Fitting an antibody to a DsrE family protein

A glutamate near the end of a helix is the landmark of this site on a bacterial DsrE family protein. All three VH binding loops of the starting antibody Fv meet there, while VL reaches across to another helix and its neighboring loops. Every structure and binding outcome here is a computed prediction, with nothing measured in the lab.

Target: MCANAELPPFRLSRVPKILVHMTSGPESPTRAALGFLVAKAAVEEGHEVVLFLAGDSVQLLRDSVLDSLVGLGTGSLRESYDAVVASGARIYASGMSSKARGLGEEDLDDKPVELAMPNKLVQLALESDRVLTY

Starting Fv: VH: EVQLVESGGGLIQPGGSLRLSCAASGFTFSSYVMSWVRQAPGKGLEWVSVIFLGGITNYADSVKGRFTISRDNSKNTLYLQMNSLRAEDTAVYYCARGLYAPLMGVWGQGTTVTVSS VL: DIQLTQSPSFLSASVGDRVTITCRASQGILKALAWYQQKPGKAPKLLIYAAKRLLSGVPSRFSGSGSGTEFTLTISSLQPEDFATYYCLHTSNDPTFGLGTKVEIK

Predicted starting complex, target first:
Amino acid sequence: MCANAELPPFRLSRVPKILVHMTSGPESPTRAALGFLVAKAAVEEGHEVVLFLAGDSVQLLRDSVLDSLVGLGTGSLRESYDAVVASGARIYASGMSSKARGLGEEDLDDKPVELAMPNKLVQLALESDRVLTY
Amino acid sequence: EVQLVESGGGLIQPGGSLRLSCAASGFTFSSYVMSWVRQAPGKGLEWVSVIFLGGITNYADSVKGRFTISRDNSKNTLYLQMNSLRAEDTAVYYCARGLYAPLMGVWGQGTTVTVSS
Amino acid sequence: DIQLTQSPSFLSASVGDRVTITCRASQGILKALAWYQQKPGKAPKLLIYAAKRLLSGVPSRFSGSGSGTEFTLTISSLQPEDFATYYCLHTSNDPTFGLGTKVEIK
Repeated sequence: MCANAELPPFRLSRVPKILVHMTSGPESPTRAALGFLVAKAAVEEGHEVVLFLAGDSVQLLRDSVLDSLVGLGTGSLRESYDAVVASGARIYASGMSSKARGLGEEDLDDKPVELAMPNKLVQLALESDRVLTY
Repeated sequence: EVQLVESGGGLIQPGGSLRLSCAASGFTFSSYVMSWVRQAPGKGLEWVSVIFLGGITNYADSVKGRFTISRDNSKNTLYLQMNSLRAEDTAVYYCARGLYAPLMGVWGQGTTVTVSS
Repeated sequence: DIQLTQSPSFLSASVGDRVTITCRASQGILKALAWYQQKPGKAPKLLIYAAKRLLSGVPSRFSGSGSGTEFTLTISSLQPEDFATYYCLHTSNDPTFGLGTKVEIK
């Protein structure tokens, strides 16, 4: 029995790392907007943030969605996205989800988004101190 | 109506200490990441320090160990404690409110620190 | 540490000219780059963030572009109020300014 779980050693020069895993898209506008809003809040707290968009959430990367989506009580998706981008946070999107939904160069051009496979999500989760899913 | 007013600058000898203050008004101070930026006479901008909402702080290498950023949300005031001052610290010091952390959106007019014998 | 190299450090231009200022990062910073304008004796003013997003109230003659390591600020038709020093800033890890580009009247 034991536990123990030994405490993970945080290095003094490392900040806490948070993975925001997103699956909700324009069909659930409040949840989708919350994903980016929480990522923005984590950046404002000084944490390292990484995002992984999978499933319907990849649709948020279309400019027409970014520019128009507002969740109830969340403010605009564009504002939270811009804050995340301005912080230099890494944004991954599922390559399979993107292909299945027809996201192309026109949608991803000039966006700091790297397409990735599910194994990257697993790696990011194992490397992060906390994982939040929207 | 958003205002940031720096104070506490002045003439100080090398090795001395000063504390700068930045009085904030016209916004909810506790909701914003705050920074200090300096500019030596005739030179460019140099980021000095940032304090995040959770109290995490970061510093430029040139000031680490000598300067301490802090804030008092009850007084709407940001501080920069500057110790072991050097001639190279001579600059106008600006207080800045974050737009998106750590990006600086609104700036004060600055306070001048001169470190000279 | 990520260094920013601005070019040119100085340029002379006339009202109506198209002006382009370049900022190069020593490592990739995605789009975490901002542009500031500063006039003598004044605090800097944010113009552009996230490489290309204009801050509300900034004239549309200002534009930004770039990603990764190469970024530009363009003024499509220089106006008298645009003579100033321009700085890039990366907002990735520890923020760092470029050395500045002074735009003077010819």

Numbering runs sequentially along each chain, not by an antibody scheme. Antibody residues are marked VH or VL, and the rest belong to the target. Each mutant is built on and compared with the incumbent, the best design so far.

The first mutant is VH F52L/L53I, in CDR-H2. VH Phe52 lies against that glutamate, Glu44, along with Glu45 and Gly46, while VH Leu53 touches Glu44 and shares a backbone hydrogen bond with it. The pair ranks far worse, so the starting Fv remains the incumbent. No reliable pose emerges, which leaves any explanation tentative: losing the ring or adding a branch near the backbone may spoil the loop's fit.

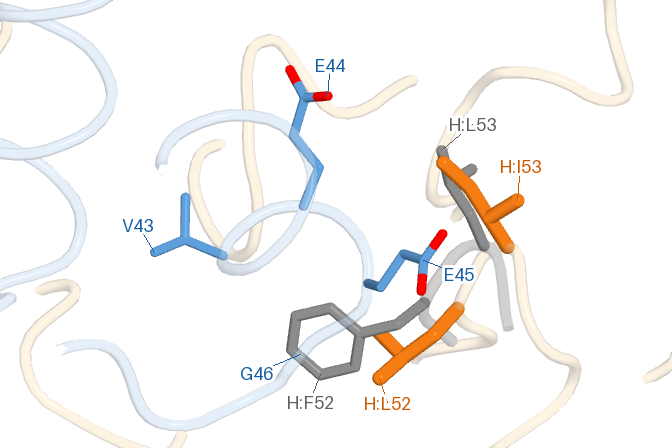
VH F52L/L53I beside target Glu44, Glu45 and Gly46, with old side chains gray, new ones orange and target residues blue. Throughout, dashed lines are the polar contacts of just the one model drawn; only those that persist from model to model count as bonds in the text.

VH G54H/VL A50Y enlarges two small residues. VH Gly54 hydrogen bonds to Glu45 through its backbone, and VL Ala50 grazes Val85. The swaps are predicted to weaken binding greatly. The pose is uncertain, but either ring could be too bulky.

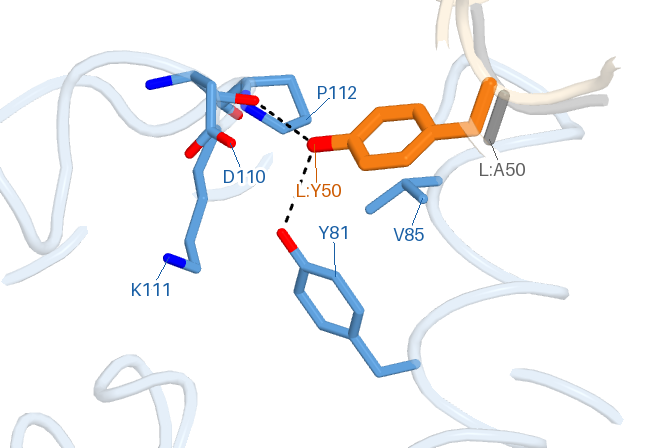
VL A50Y near target Tyr81, Val85 and Asp110.

VH Y100K/A101D puts charges into CDR-H3. VH Tyr100 spans Lys40, Glu79, Asp82, Ala83 and Ala86, and VH Ala101 rests on Val43 and Glu44. This mutant ranks much worse and cannot be placed with confidence. Lysine gives up a broad aromatic face, and aspartate may be repelled by Glu44.

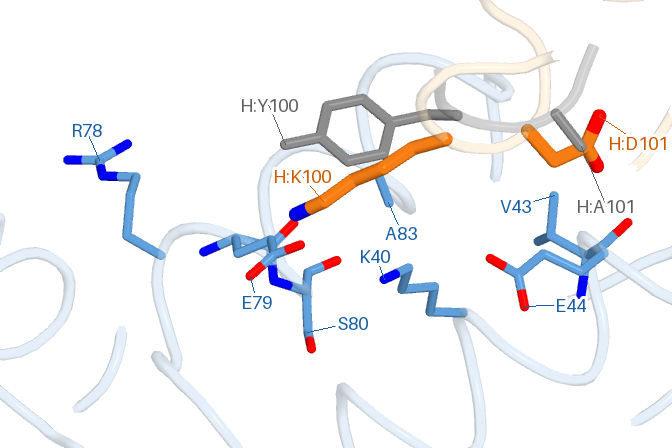
VH Y100K/A101D laid onto the incumbent's pose, near target Lys40, Val43, Glu44 and Glu79.

VH A101N changes only that alanine against Val43 and Glu44. It is predicted to be strongly deleterious. There are no dependable contacts to inspect, but the single swap suggests that this spot suits a methyl group better than a larger, polar amide.

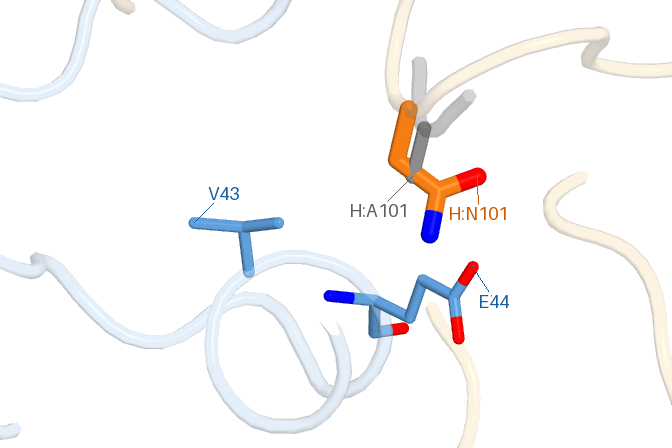
VH A101N beside target Val43 and Glu44.

VH L53H/A101V replaces the leucine on Glu44 and the alanine on Val43 and Glu44. It ranks far worse, with no settled pose. Even a nonpolar valine may be too large here, although the histidine could share the blame.

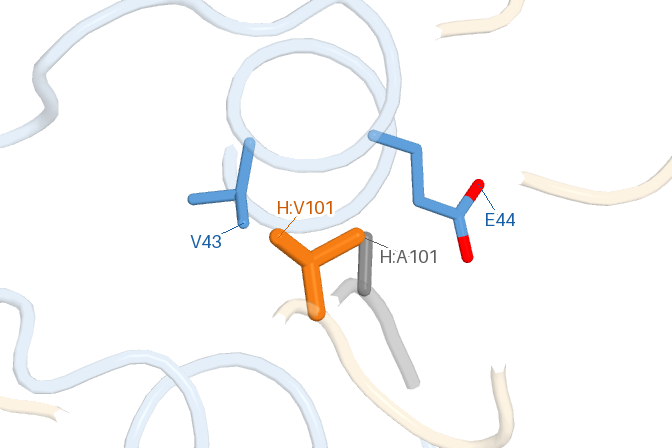
VH A101V beside target Val43 and Glu44.

VH Y100F/VL A32F removes the hydroxyl from the tyrosine reaching Lys40 and Glu79, and enlarges an alanine that skims Val85 through Gly88. Predicted binding is much weaker, and the geometry is unresolved. The missing hydroxyl, crowding by the new VL ring, or both could be responsible.

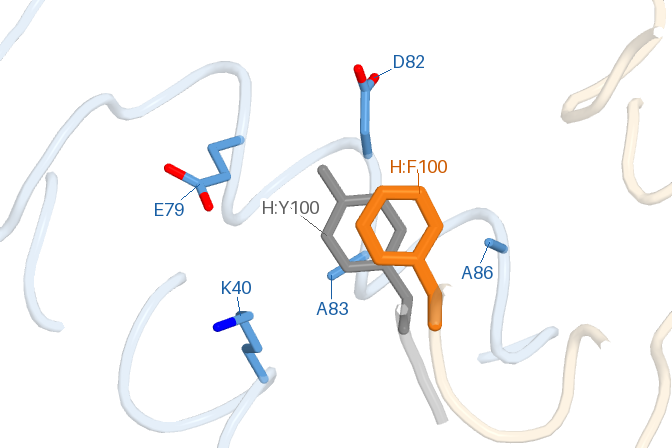
VH Y100F among target Lys40, Glu79, Asp82 and Ala83.

VH Y100E/VL K31Y replaces the same tyrosine along with VL Lys31, which touches Pro112 and forms a salt bridge with Asp110. The result ranks far worse and has no trustworthy pose. Charge is a plausible cause, since VH Glu100 would sit near the acidic Glu79 and Asp82, and the VL ring may also fit poorly beside Asp110.

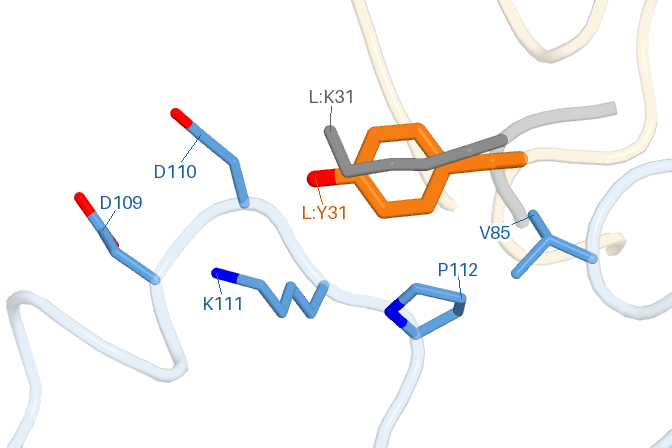
VL K31Y near target Asp110, Lys111 and Pro112.

In CDR-L3, VL T91F replaces a threonine that hydrogen bonds to the backbone of Ala86. This swap is predicted to weaken binding sharply. Its contacts are uncertain, but a phenylalanine side chain cannot make that bond and probably needs more room than the helix end allows.

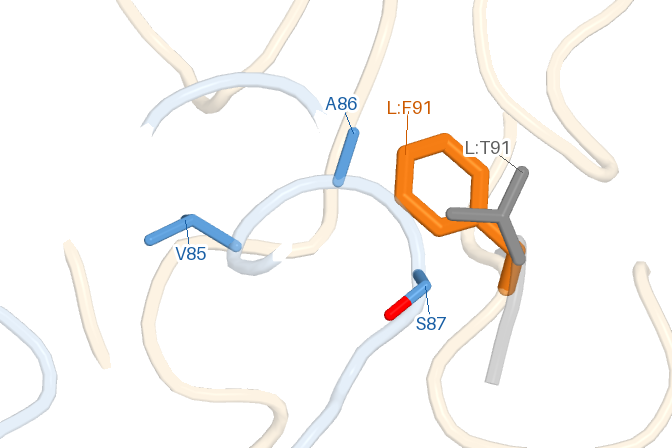
VL T91F beside target Val85, Ala86 and Ser87.

VH Y100L/VL L30H changes the tyrosine lying along Glu79, Asp82 and Ala83, plus a leucine resting on Arg90 and Pro112. It ranks much worse, without a reliable pose. Leucine may cover the tyrosine's patch poorly, and histidine makes the VL contact more polar.

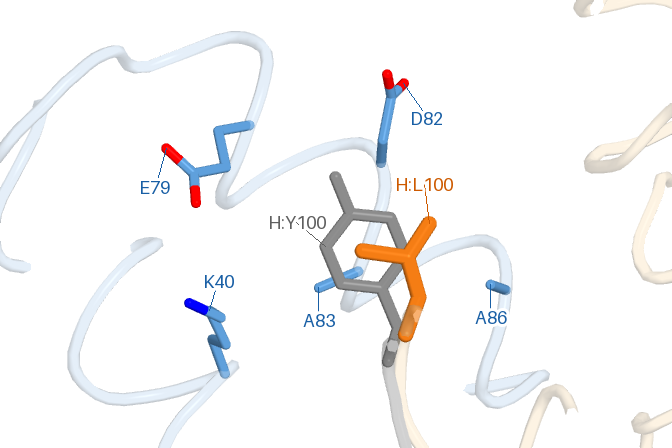
VH Y100L among target Lys40, Glu79, Asp82 and Ala83.

VH V33Y/G54N enlarges the CDR-H1 valine touching Glu44 and the glycine bonded to Glu45. The combination is predicted to be highly deleterious. With no clear placement, crowding around the two glutamates is only a reasonable guess.

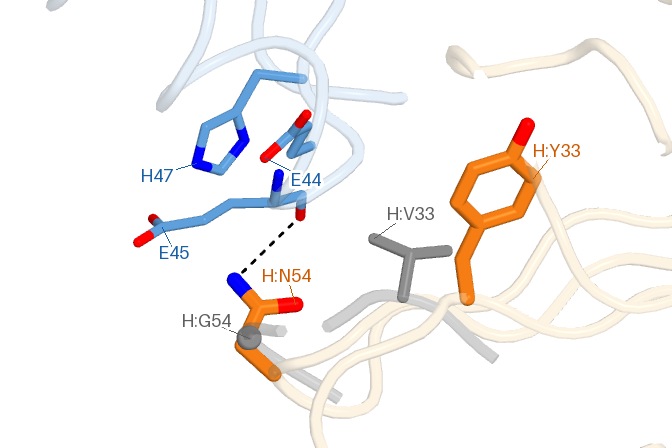
VH V33Y/G54N near target Glu44, Glu45 and His47.

VL L30D puts an acid in place of the leucine on Arg90 and Pro112. It ranks worse. The aspartate keeps Pro112 but loses Arg90 despite their opposite charges, and the neighboring salt bridge from VL Lys31 to Asp110 disappears. Nonpolar packing seems more useful here than a negative charge.

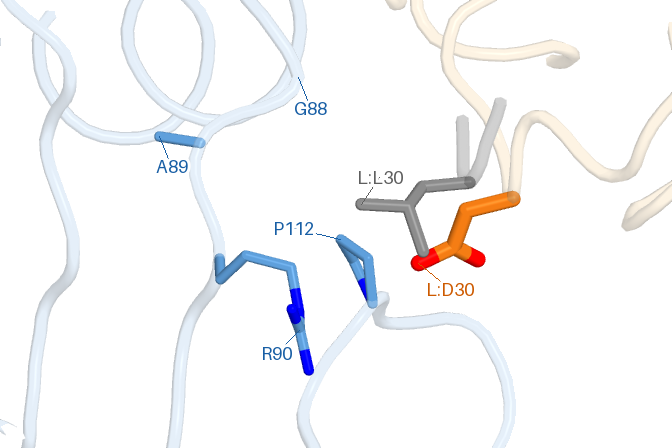
VL L30D beside target Arg90 and Pro112.

VH Y100K/VL T91I replaces the tyrosine that spans Lys40 and Glu79, together with the threonine bonded to the Ala86 backbone. The two swaps are predicted to be strongly deleterious, and the pose is left in doubt. Isoleucine has no hydroxyl for that bond, and lysine may be a poor substitute for a flat ring, so either could account for the loss.

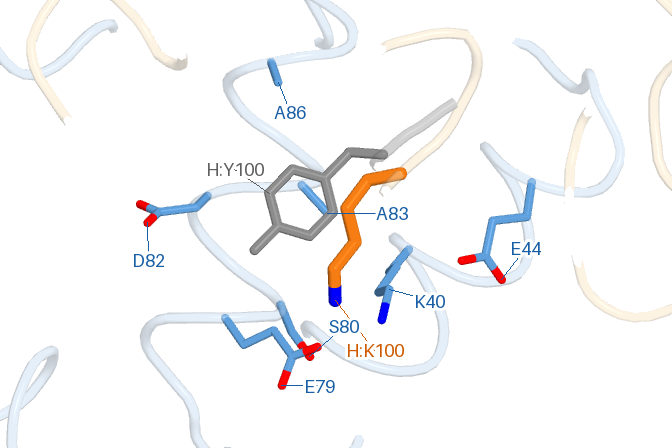
VH Y100K laid onto the incumbent's pose, near target Lys40, Glu79, Asp82 and Ala83.

VH L53H/VL K31W brings rings to the leucine on Glu44 and the lysine paired with Asp110. The mutant ranks far worse. VH His53 keeps the backbone bond and touches both Glu44 and Glu45, whereas VL Trp31 retains only Pro112. Losing Asp110 looks the likelier cost, though neither swap is tested alone.

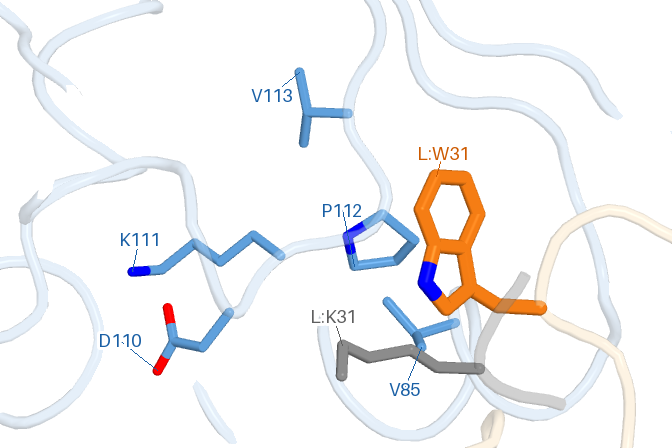
VL K31W near target Asp110, Lys111 and Pro112.

VH G54S adds a side chain to the glycine whose backbone bonds to Glu45. It ranks better and becomes the incumbent. The serine lies against Glu45 and hydrogen bonds to its backbone, while elsewhere VL Arg53 loses its packing against Asp82. A short hydroxyl side chain probably fits where histidine or asparagine may be too large.

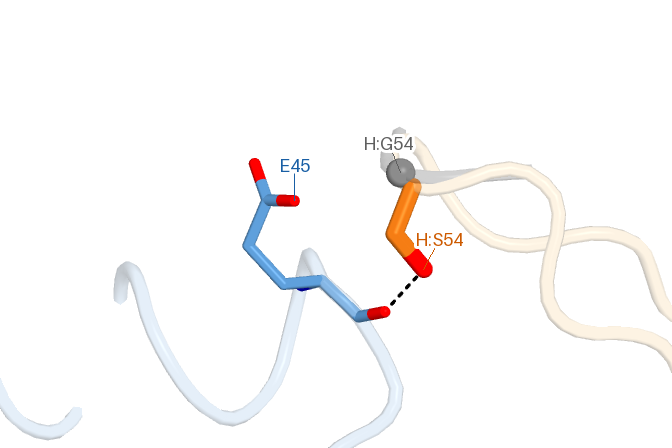
VH G54S beside target Glu45.

VH F52Y/VL K31Q changes the phenylalanine over Glu44, Glu45 and Gly46, and the lysine that now touches Asp110 and Pro112 and bonds to the Asp110 backbone. The pair is predicted to strengthen binding and is carried forward. VH Tyr52 covers the same residues, and VL Gln31 keeps the backbone bond and Pro112 but no longer packs against Asp110. VH Leu53 also reaches Glu45, and VL Arg53 settles back against Asp82. Neither swap can take sole credit, but a slender hydrogen bond donor appears sufficient at VL 31, even without a charge.

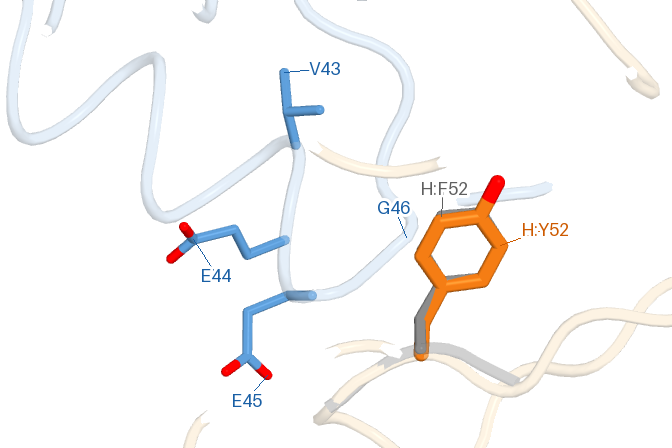
VH F52Y beside target Glu44, Glu45 and Gly46.

VL T91S/S92G trims the threonine bonded to Ala86 and a serine that brushes Ser87 and Gly88. This mutant ranks better and takes over as the incumbent. VL Ser91 preserves the bond, and VL Gly92 lightly meets Ala86 and Ser87. VH Tyr100 loses contact with Ala86, as does VL Tyr49 with Asp82. The contacts do not explain the gain, though a smaller, more flexible CDR-L3 may sit more easily against the helix end.

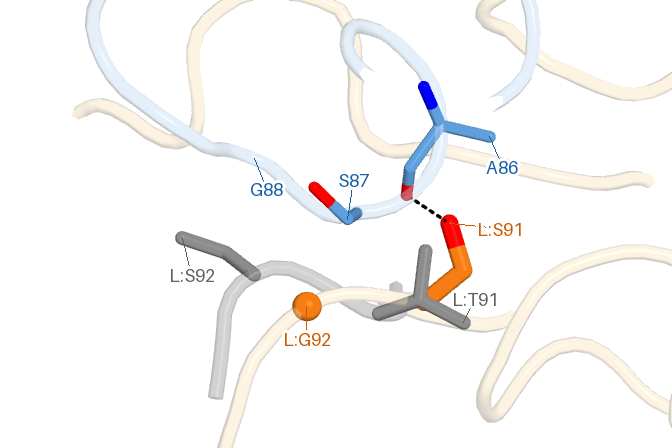
VL T91S/S92G beside target Ala86, Ser87 and Gly88.

The best design overall carries VH F52Y/G54S and VL K31Q/T91S/S92G. It ranks far better than the starting Fv, and its interface is predicted with confidence.

Final Fv: VH: EVQLVESGGGLIQPGGSLRLSCAASGFTFSSYVMSWVRQAPGKGLEWVSVIYLSGITNYADSVKGRFTISRDNSKNTLYLQMNSLRAEDTAVYYCARGLYAPLMGVWGQGTTVTVSS VL: DIQLTQSPSFLSASVGDRVTITCRASQGILQALAWYQQKPGKAPKLLIYAAKRLLSGVPSRFSGSGSGTEFTLTISSLQPEDFATYYCLHSGNDPTFGLGTKVEIK

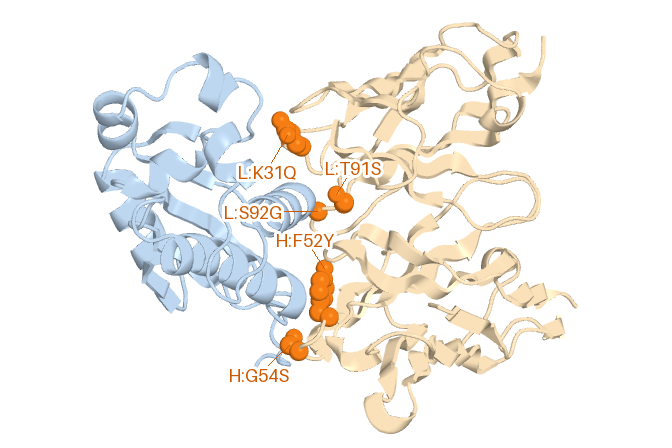
The final complex, with the target pale blue, the Fv pale orange and the side chains that differ from the start as orange spheres.

Around Val43 to Gly46, the predictions favor a close VH fit: an aromatic ring at VH 52, VH Leu53 with its backbone bond to Glu44, a small hydroxyl at VH 54, and the compact VH Val33 and VH Ala101. They also favor keeping VH Tyr100 across Lys40, Glu79 and Ala83, although every replacement of it comes with a second swap.

On VL, they favor a nonpolar residue at 30 against Arg90 and Pro112, a slender donor at 31 for the Asp110 backbone, and a small hydroxyl at 91 for the Ala86 backbone, with glycine beside it. VL Lys52 and VL Arg53, never varied, supply salt bridges to Asp110 and Asp82. The choices to avoid appear to be large rings in place of small residues, anything bigger than alanine at VH 101, acids in CDR-H3 or at VL 30, and side chains that give up those bonds to the target's backbone.